The starting design is a helical minibinder of 92 residues that lays its third helix across the target, a Knr4/Smi1-like domain-containing protein from Gammaproteobacteria.

Target sequence: MENLLFTDYLPPVSDEEIAELESLIGSALPDEMISLYKKYNGGQPQPSFVHDEKSLYPINSFYSLAEIVDSYDDFDDDALPSDFKKHELLPFAYDPGSGMYSMSLRKSDFGKVYFYVLLEEAEIFGIWPSFKSFLDSIVDDPNP

Starting binder sequence: MSKELREFFVRVDGAWERLERAFERARPLITEEEERKVRAKMREIRRLYDAIAAGDASDEKLHKLKVSLVLYIIKLLALAKKKSRERRARRQ

Predicted complex (target, then binder):
Amino acid sequence: MENLLFTDYLPPVSDEEIAELESLIGSALPDEMISLYKKYNGGQPQPSFVHDEKSLYPINSFYSLAEIVDSYDDFDDDALPSDFKKHELLPFAYDPGSGMYSMSLRKSDFGKVYFYVLLEEAEIFGIWPSFKSFLDSIVDDPNP
Amino acid sequence: MSKELREFFVRVDGAWERLERAFERARPLITEEEERKVRAKMREIRRLYDAIAAGDASDEKLHKLKVSLVLYIIKLLALAKKKSRERRARRQ
């Protein structure tokens, strides 16, 4: 996360707020997510793109912790990729359109990050093995 | 108005248009009570937009408006998809 800065973030979260989210989801959050939100609650990353092996995706902003909590019950299976059920993904960021960056809450791949867009179906476009890997993959747009 | 604020409203106006399109897709599929709830939520979001446009802008309000629009667009699109599937199932 060196050289990664955020703008337009809200006040840092407390340990109590973290515990509230962990209680809601029934699991501990990754250390890197806790550290991020204690410094940059719901900000816009600089640089503002994330890559996988073959593609580059824009990030508009992260949700604040309060917004993650408030929206936890908002997305039924119809808003999720077909392999996921309600409460198996935790959205934490979005692109300029309606694409979602979400962390898996499934026991089998907890912490894995998925980027998906709700077209006719929710289609997965990007996958990162952990929240840390996702943050480490944030880069500038190489194509001016 | 600053360049940053002008760019904010360009994006927000685009998101608002997408919200209206999502509502139009959902409207024929939802009940009168559901429509009232959706319209009430859209009015709530519009009041926040109007407050910001009138100069009652804070980082928290700008952030809340952006997020409210994105989340509610997705919620309406998913609702419309659910309702369409339920109608097809009843006709079977």

All structures and effects on binding described here are computed, and none is measured.

At one end of the interface, binder D59 lies near target D8, and binder H63 sits among target L10, G42 and E67. In the middle, binder V67, V70, L71 and I74 cover a largely aromatic surface that includes target Y63, F75 and Y94. Farther along, binder A78 rests against target D78 and A79, while binder K75, K81 and R85 form salt bridges with target D74, E121 and D78, respectively. Each variant makes a replacement in the binder and is compared with the baseline, the best design up to that point.

The first variant is L62K, in helix 3, where the leucine has no lasting contact with the target. Predicted binding is greatly improved, and L62K enters the baseline. The lysine finds no steady partner either. Elsewhere, binder E60 comes to rest against target L10, and the salt bridge from binder K75 to target D74 is lost. Removing an unused aliphatic side chain may help the helix settle, but the contacts do not explain so large a gain.

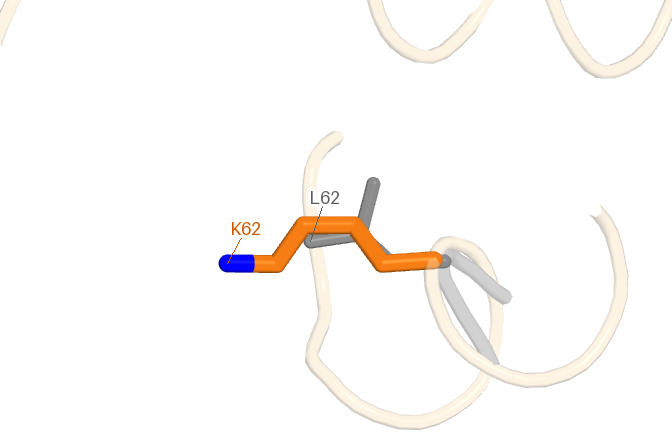
L62K is shown with the old side chain in gray and the new one in orange; target residues, blue in close-ups, are too distant to appear here. Dashes in these pictures mark polar contacts in a single prediction; the discussion ignores those that don't recur across predictions.

R18M, in helix 1, replaces an arginine that hydrogen-bonds to the backbone of target P96 and lies against target G97. The modelled interaction gets stronger, so this replacement is carried forward too. Methionine gives up the hydrogen bond but stays against G97, and binder I74 trades its contact with target M100 for one with L118. A flexible, uncharged side chain may cover this small loop at less cost than an arginine, which prefers to remain in water.

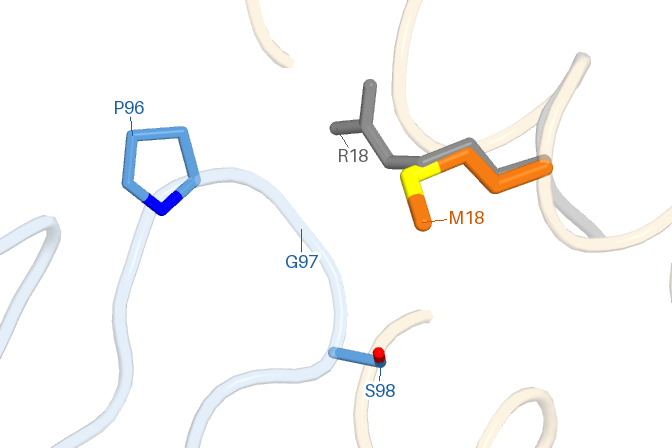
Binder R18M is shown beside target P96, G97 and S98.

H63K changes a helix 3 histidine that, in this baseline, leans on target L10 and hydrogen-bonds to target E67. The variant ranks far worse and is set aside. The binder can no longer be placed reliably, so no contacts can be assigned to the lysine. Although lysine could in principle pair with E67, the site probably depends on the compact shape and hydrogen-bond geometry of the histidine ring.

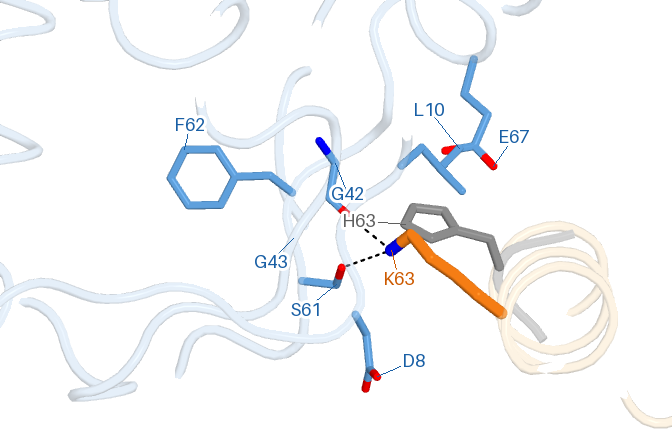
Binder H63K is shown among target residues including L10, G42 and E67.

Near the end of helix 3, R85E replaces the arginine that forms a salt bridge with target D78. The predicted effect is strongly negative, and R85 stays. No dependable bound arrangement emerges for this variant. The likely cause is charge reversal, which removes an attraction and brings a carboxylate toward the acidic region around target D78 and E121.

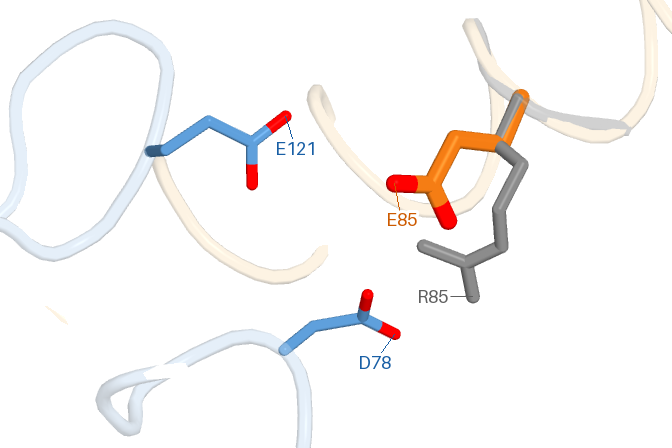
Binder R85E, overlaid on the earlier design's pose, is shown with target D78 and E121.

V70P falls in the middle of helix 3, where the valine presses against target Y63 and Y94. This variant is expected to be a much weaker binder and is not kept. Its position on the target is uncertain. Proline lacks the backbone amide hydrogen that a helix needs, so it probably distorts the segment that carries most of the interface.

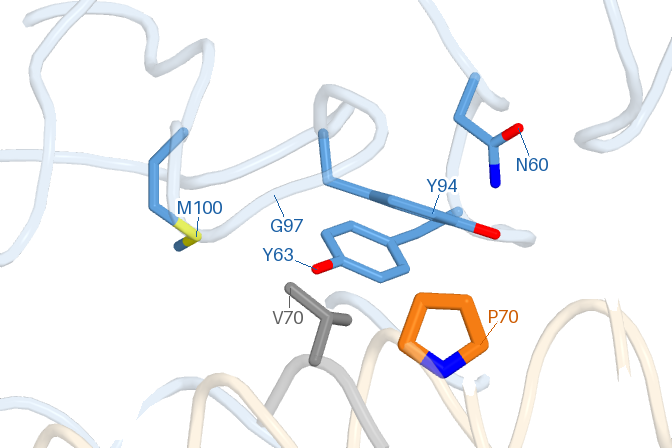
Binder V70P is shown with target residues including Y63, Y94 and M100.

D59V replaces the aspartate early in helix 3 that sits close to another negative charge, target D8. Predicted binding is improved, and D59V joins L62K + R18M in the baseline. The valine nestles against target D8 and L10. Binder K62 now forms a salt bridge with D8, and binder H63 hydrogen-bonds to the backbone of that same residue. Relief of charge repulsion, together with a small nonpolar contact, plausibly lets this end of the helix seat more closely.

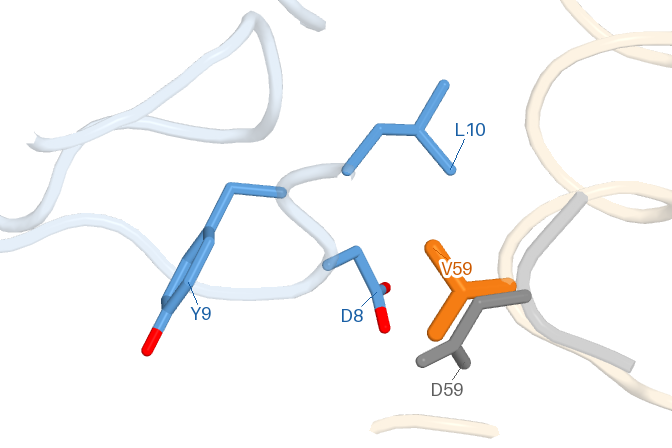
Binder D59V is shown next to target D8, Y9 and L10.

K82R exchanges one basic residue for another late in helix 3, where the lysine only grazes target D78. The ranking is about the same, and the baseline keeps K82. Arginine is just as marginal a partner for D78. Elsewhere, binder R11 moves its hydrogen bond from target N60 to S48, binder K66 gains one to target Q44, and binder I73 meets target S98. The position seems too peripheral for the choice of cation to matter.

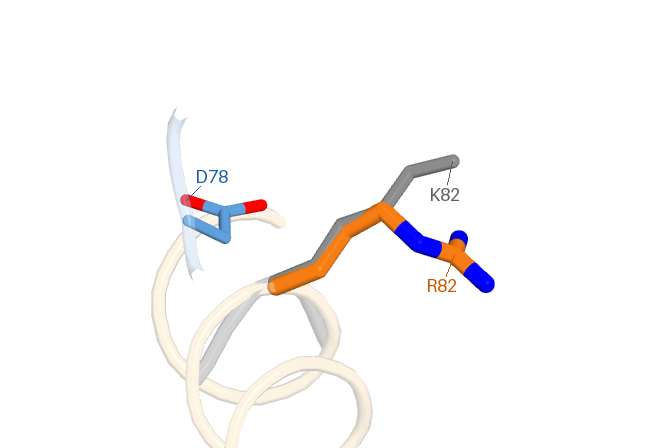
Binder K82R is shown with target D78.

V70F puts an aromatic ring in place of the central valine, which now rests on target Y94. The modelled interaction gets much weaker, so valine is retained. Phenylalanine contacts target Y94 and P96, while binder I74 and K75 regain target M100 and D74, respectively. However, binder V59 loses target L10, and binder K62 and H63 lose their bonds to target D8. The bulky ring may lever the early part of helix 3 out of position.

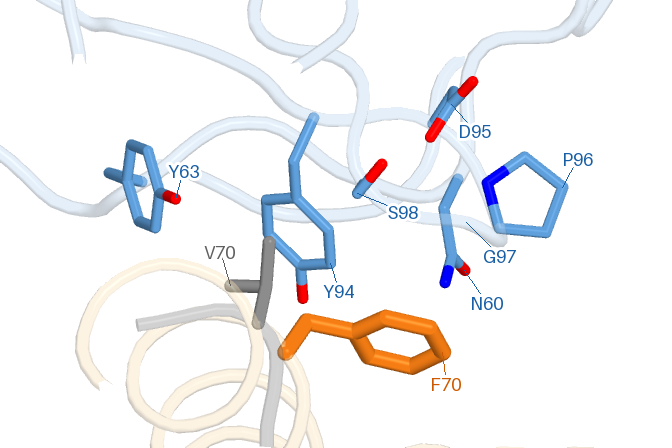
Binder V70F is shown among target residues including Y63, Y94 and P96.

In helix 1, R25L replaces an arginine that just brushes target L119. Predicted binding is essentially unchanged, and the replacement is not adopted. Leucine makes no persistent contact with the target, though binder I73 picks up target S98. This position probably lies too near the rim for either side chain to contribute much.

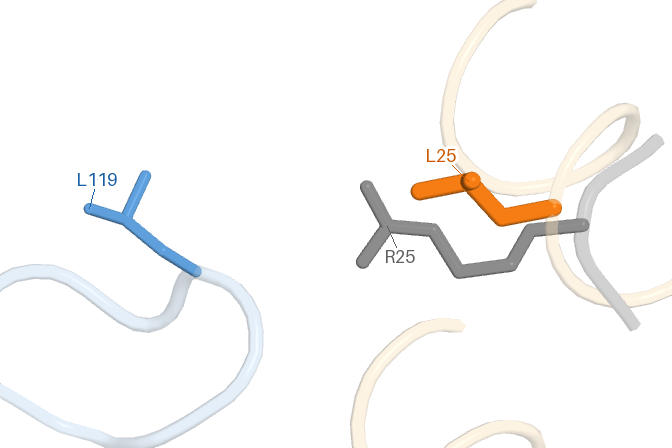
Binder R25L is shown near target L119.

I74L changes the branching of a helix 3 side chain that lies against target F75. The predicted effect is neutral, leaving isoleucine in the baseline. Leucine keeps F75 and also reaches target A79 and L118. In addition, binder V70 and I73 meet target S98, and binder R11 hydrogen-bonds to the backbone of target I59. Both isomers appear to cover this hydrophobic patch adequately, so touching more residues need not mean a better fit.

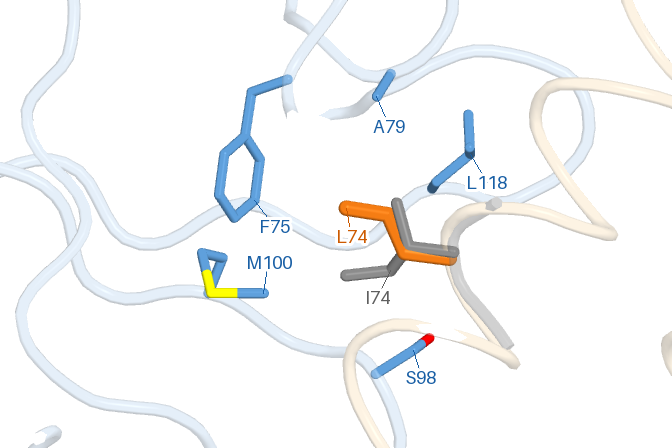
Binder I74L is shown with target residues including F75, A79 and L118.

K64H alters a helix 3 lysine that has no regular partner on the target. The variant ranks about level with the baseline, which stays as it is. Histidine likewise makes no stable contact, and the only addition is a hydrogen bond from binder R11 to the backbone of target N60. Despite its place next to binder H63, this side chain probably points away from the interface.

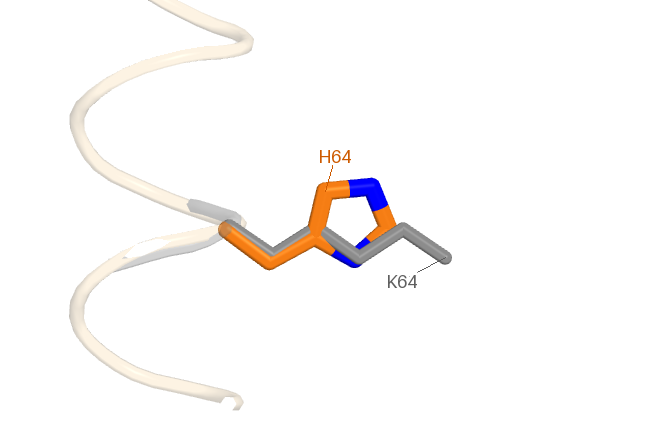
Binder K64H is shown with no target residue near enough to be drawn.

H63Y replaces the histidine that now fits against target L10, G42 and E67, with hydrogen bonds to E67 and the backbone of target D8. Predicted binding is sharply reduced, and H63 is kept. The variant has no trustworthy placement from which to read contacts. Tyrosine preserves a ring but is larger and carries its polar group farther out. Taken with H63K, this suggests that neither aromaticity nor positive charge can stand in for histidine's size and bonding geometry.

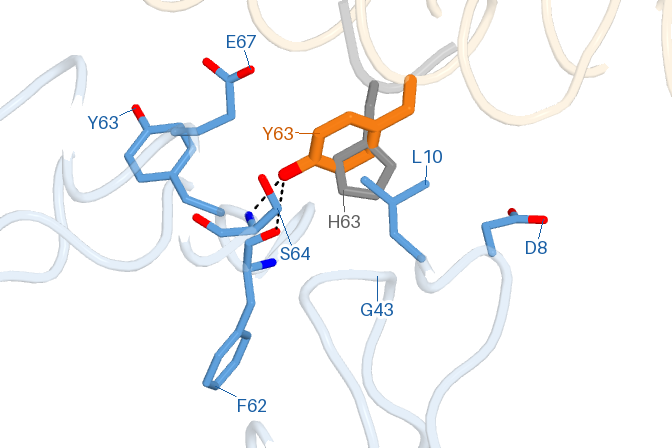
Binder H63Y is shown among target residues including D8, L10 and E67.

R11Q, in helix 1, replaces an arginine that hydrogen-bonds to target N60. The modelled interaction holds about steady, and the baseline is unaltered. Glutamine only skims target Q44 and N60. Since the hydrogen bond disappears without an evident penalty, it probably contributes little.

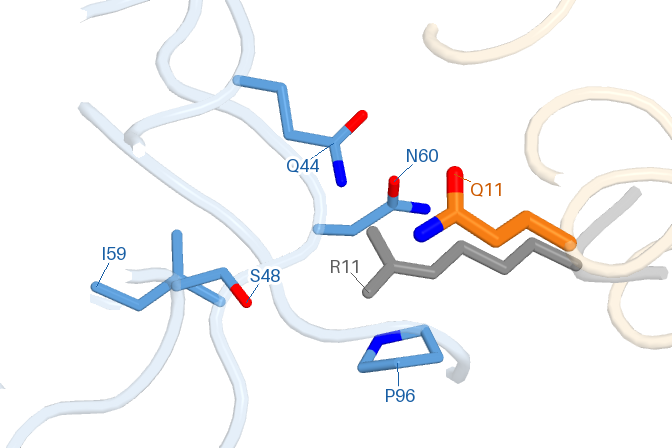
Binder R11Q is shown with target residues including Q44, S48 and N60.

K62Y replaces the helix 3 lysine that now forms a salt bridge with target D8. The variant is expected to bind about as well as the baseline, and K62 remains. Tyrosine makes only glancing contact with D8, and binder K66 loses its hydrogen bond and packing with target N60. The salt bridge thus seems dispensable, which cautions against crediting the earlier L62K gain to charge alone. Lysine and tyrosine both have polar tips that leucine lacks, but that explanation is tentative.

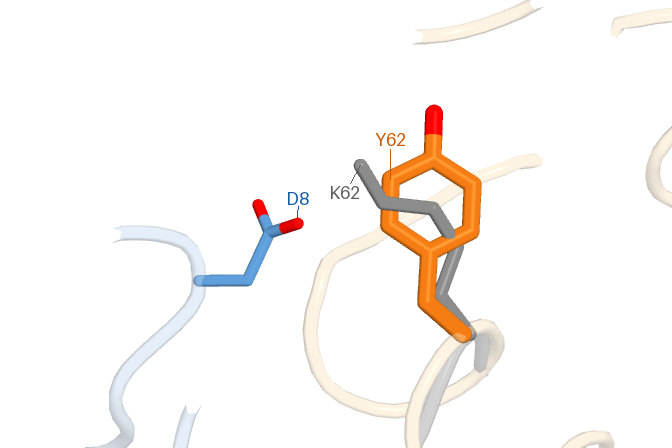
Binder K62Y is shown beside target D8.

R11N puts a short amide in place of the helix 1 arginine that hydrogen-bonds to target N60. There is no appreciable change in predicted binding, so arginine stays. Asparagine keeps a hydrogen bond to N60 and sits against both N60 and target P96. Binder E4 also meets target T7, binder E7 hydrogen-bonds to target Q44, and binder K66 bonds to the N60 backbone. These edge contacts may do little more than replace interactions with water.

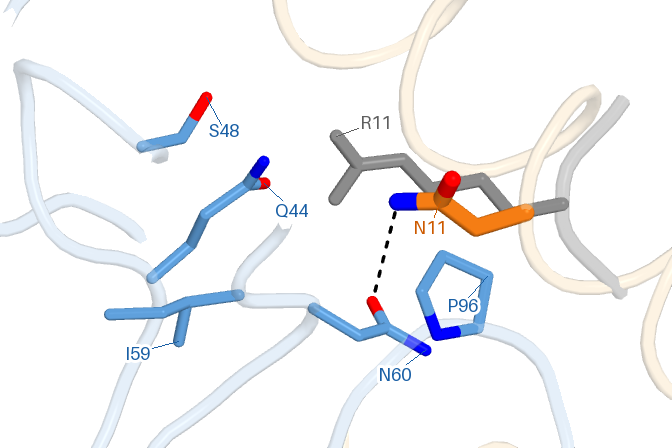
Binder R11N is shown with target residues including Q44, N60 and P96.

I73T introduces a smaller, polar side chain in helix 3, where isoleucine lightly touches target G97 and S98. The variant ranks much the same and is not carried forward. Threonine remains at the fringe of S98, while binder R11 gains hydrogen bonds to target S48 and the backbone of target I59. Position 73 appears to flank the hydrophobic contact without supporting much of it.

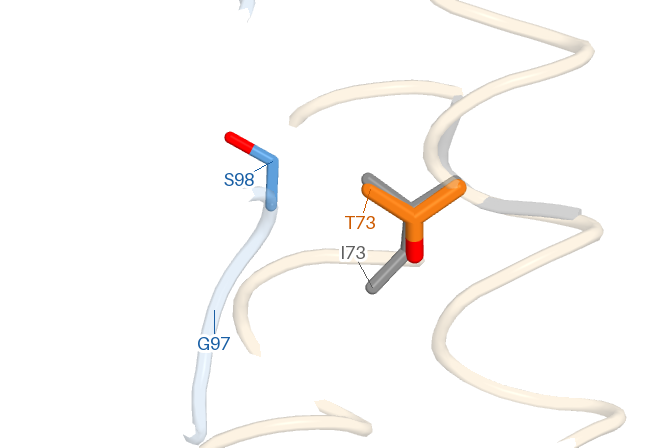
Binder I73T is shown next to target G97 and S98.

The best design overall is L62K + R18M + D59V. It ranks far better than the starting design, and its interface is predicted with confidence.

Final binder sequence: MSKELREFFVRVDGAWEMLERAFERARPLITEEEERKVRAKMREIRRLYDAIAAGDASVEKKHKLKVSLVLYIIKLLALAKKKSRERRARRQ

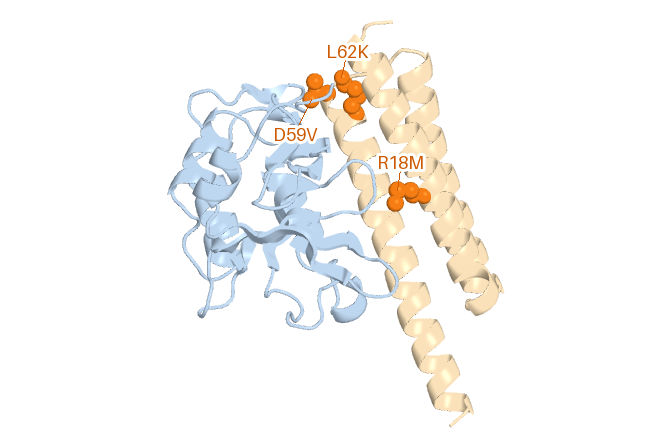
The whole final complex is shown with the target in pale blue, the binder in pale orange and the side chains from L62K + R18M + D59V as orange spheres.

The predictions favor a binder whose third helix runs unbroken from target D8 and L10 to target D78. At the first end, they favor histidine at binder position 63, bonded to target E67, and a small nonpolar residue such as valine at 59. Lysine ranks far above leucine at binder position 62, for reasons that remain unclear, and tyrosine serves about as well. In the middle, aliphatic side chains at binder V67, V70, L71 and I74 cover target Y63, F75 and Y94; position 70 appears to need a compact one, while 74 also accepts leucine. At the far end, binder L77 and A78 add packing, and basic K81 and R85 meet target E121 and D78. The roles of binder positions 67, 71, 77, 78 and 81 rest on modelled contacts alone. On helix 1, methionine is preferred to arginine at 18, against target G97.

The replacements tried at binder positions 11, 25, 64, 73 and 82 make little predicted difference. What the predictions disfavor is an acidic side chain at 59 or 85, lysine or tyrosine at 63, and proline or a bulky ring at 70.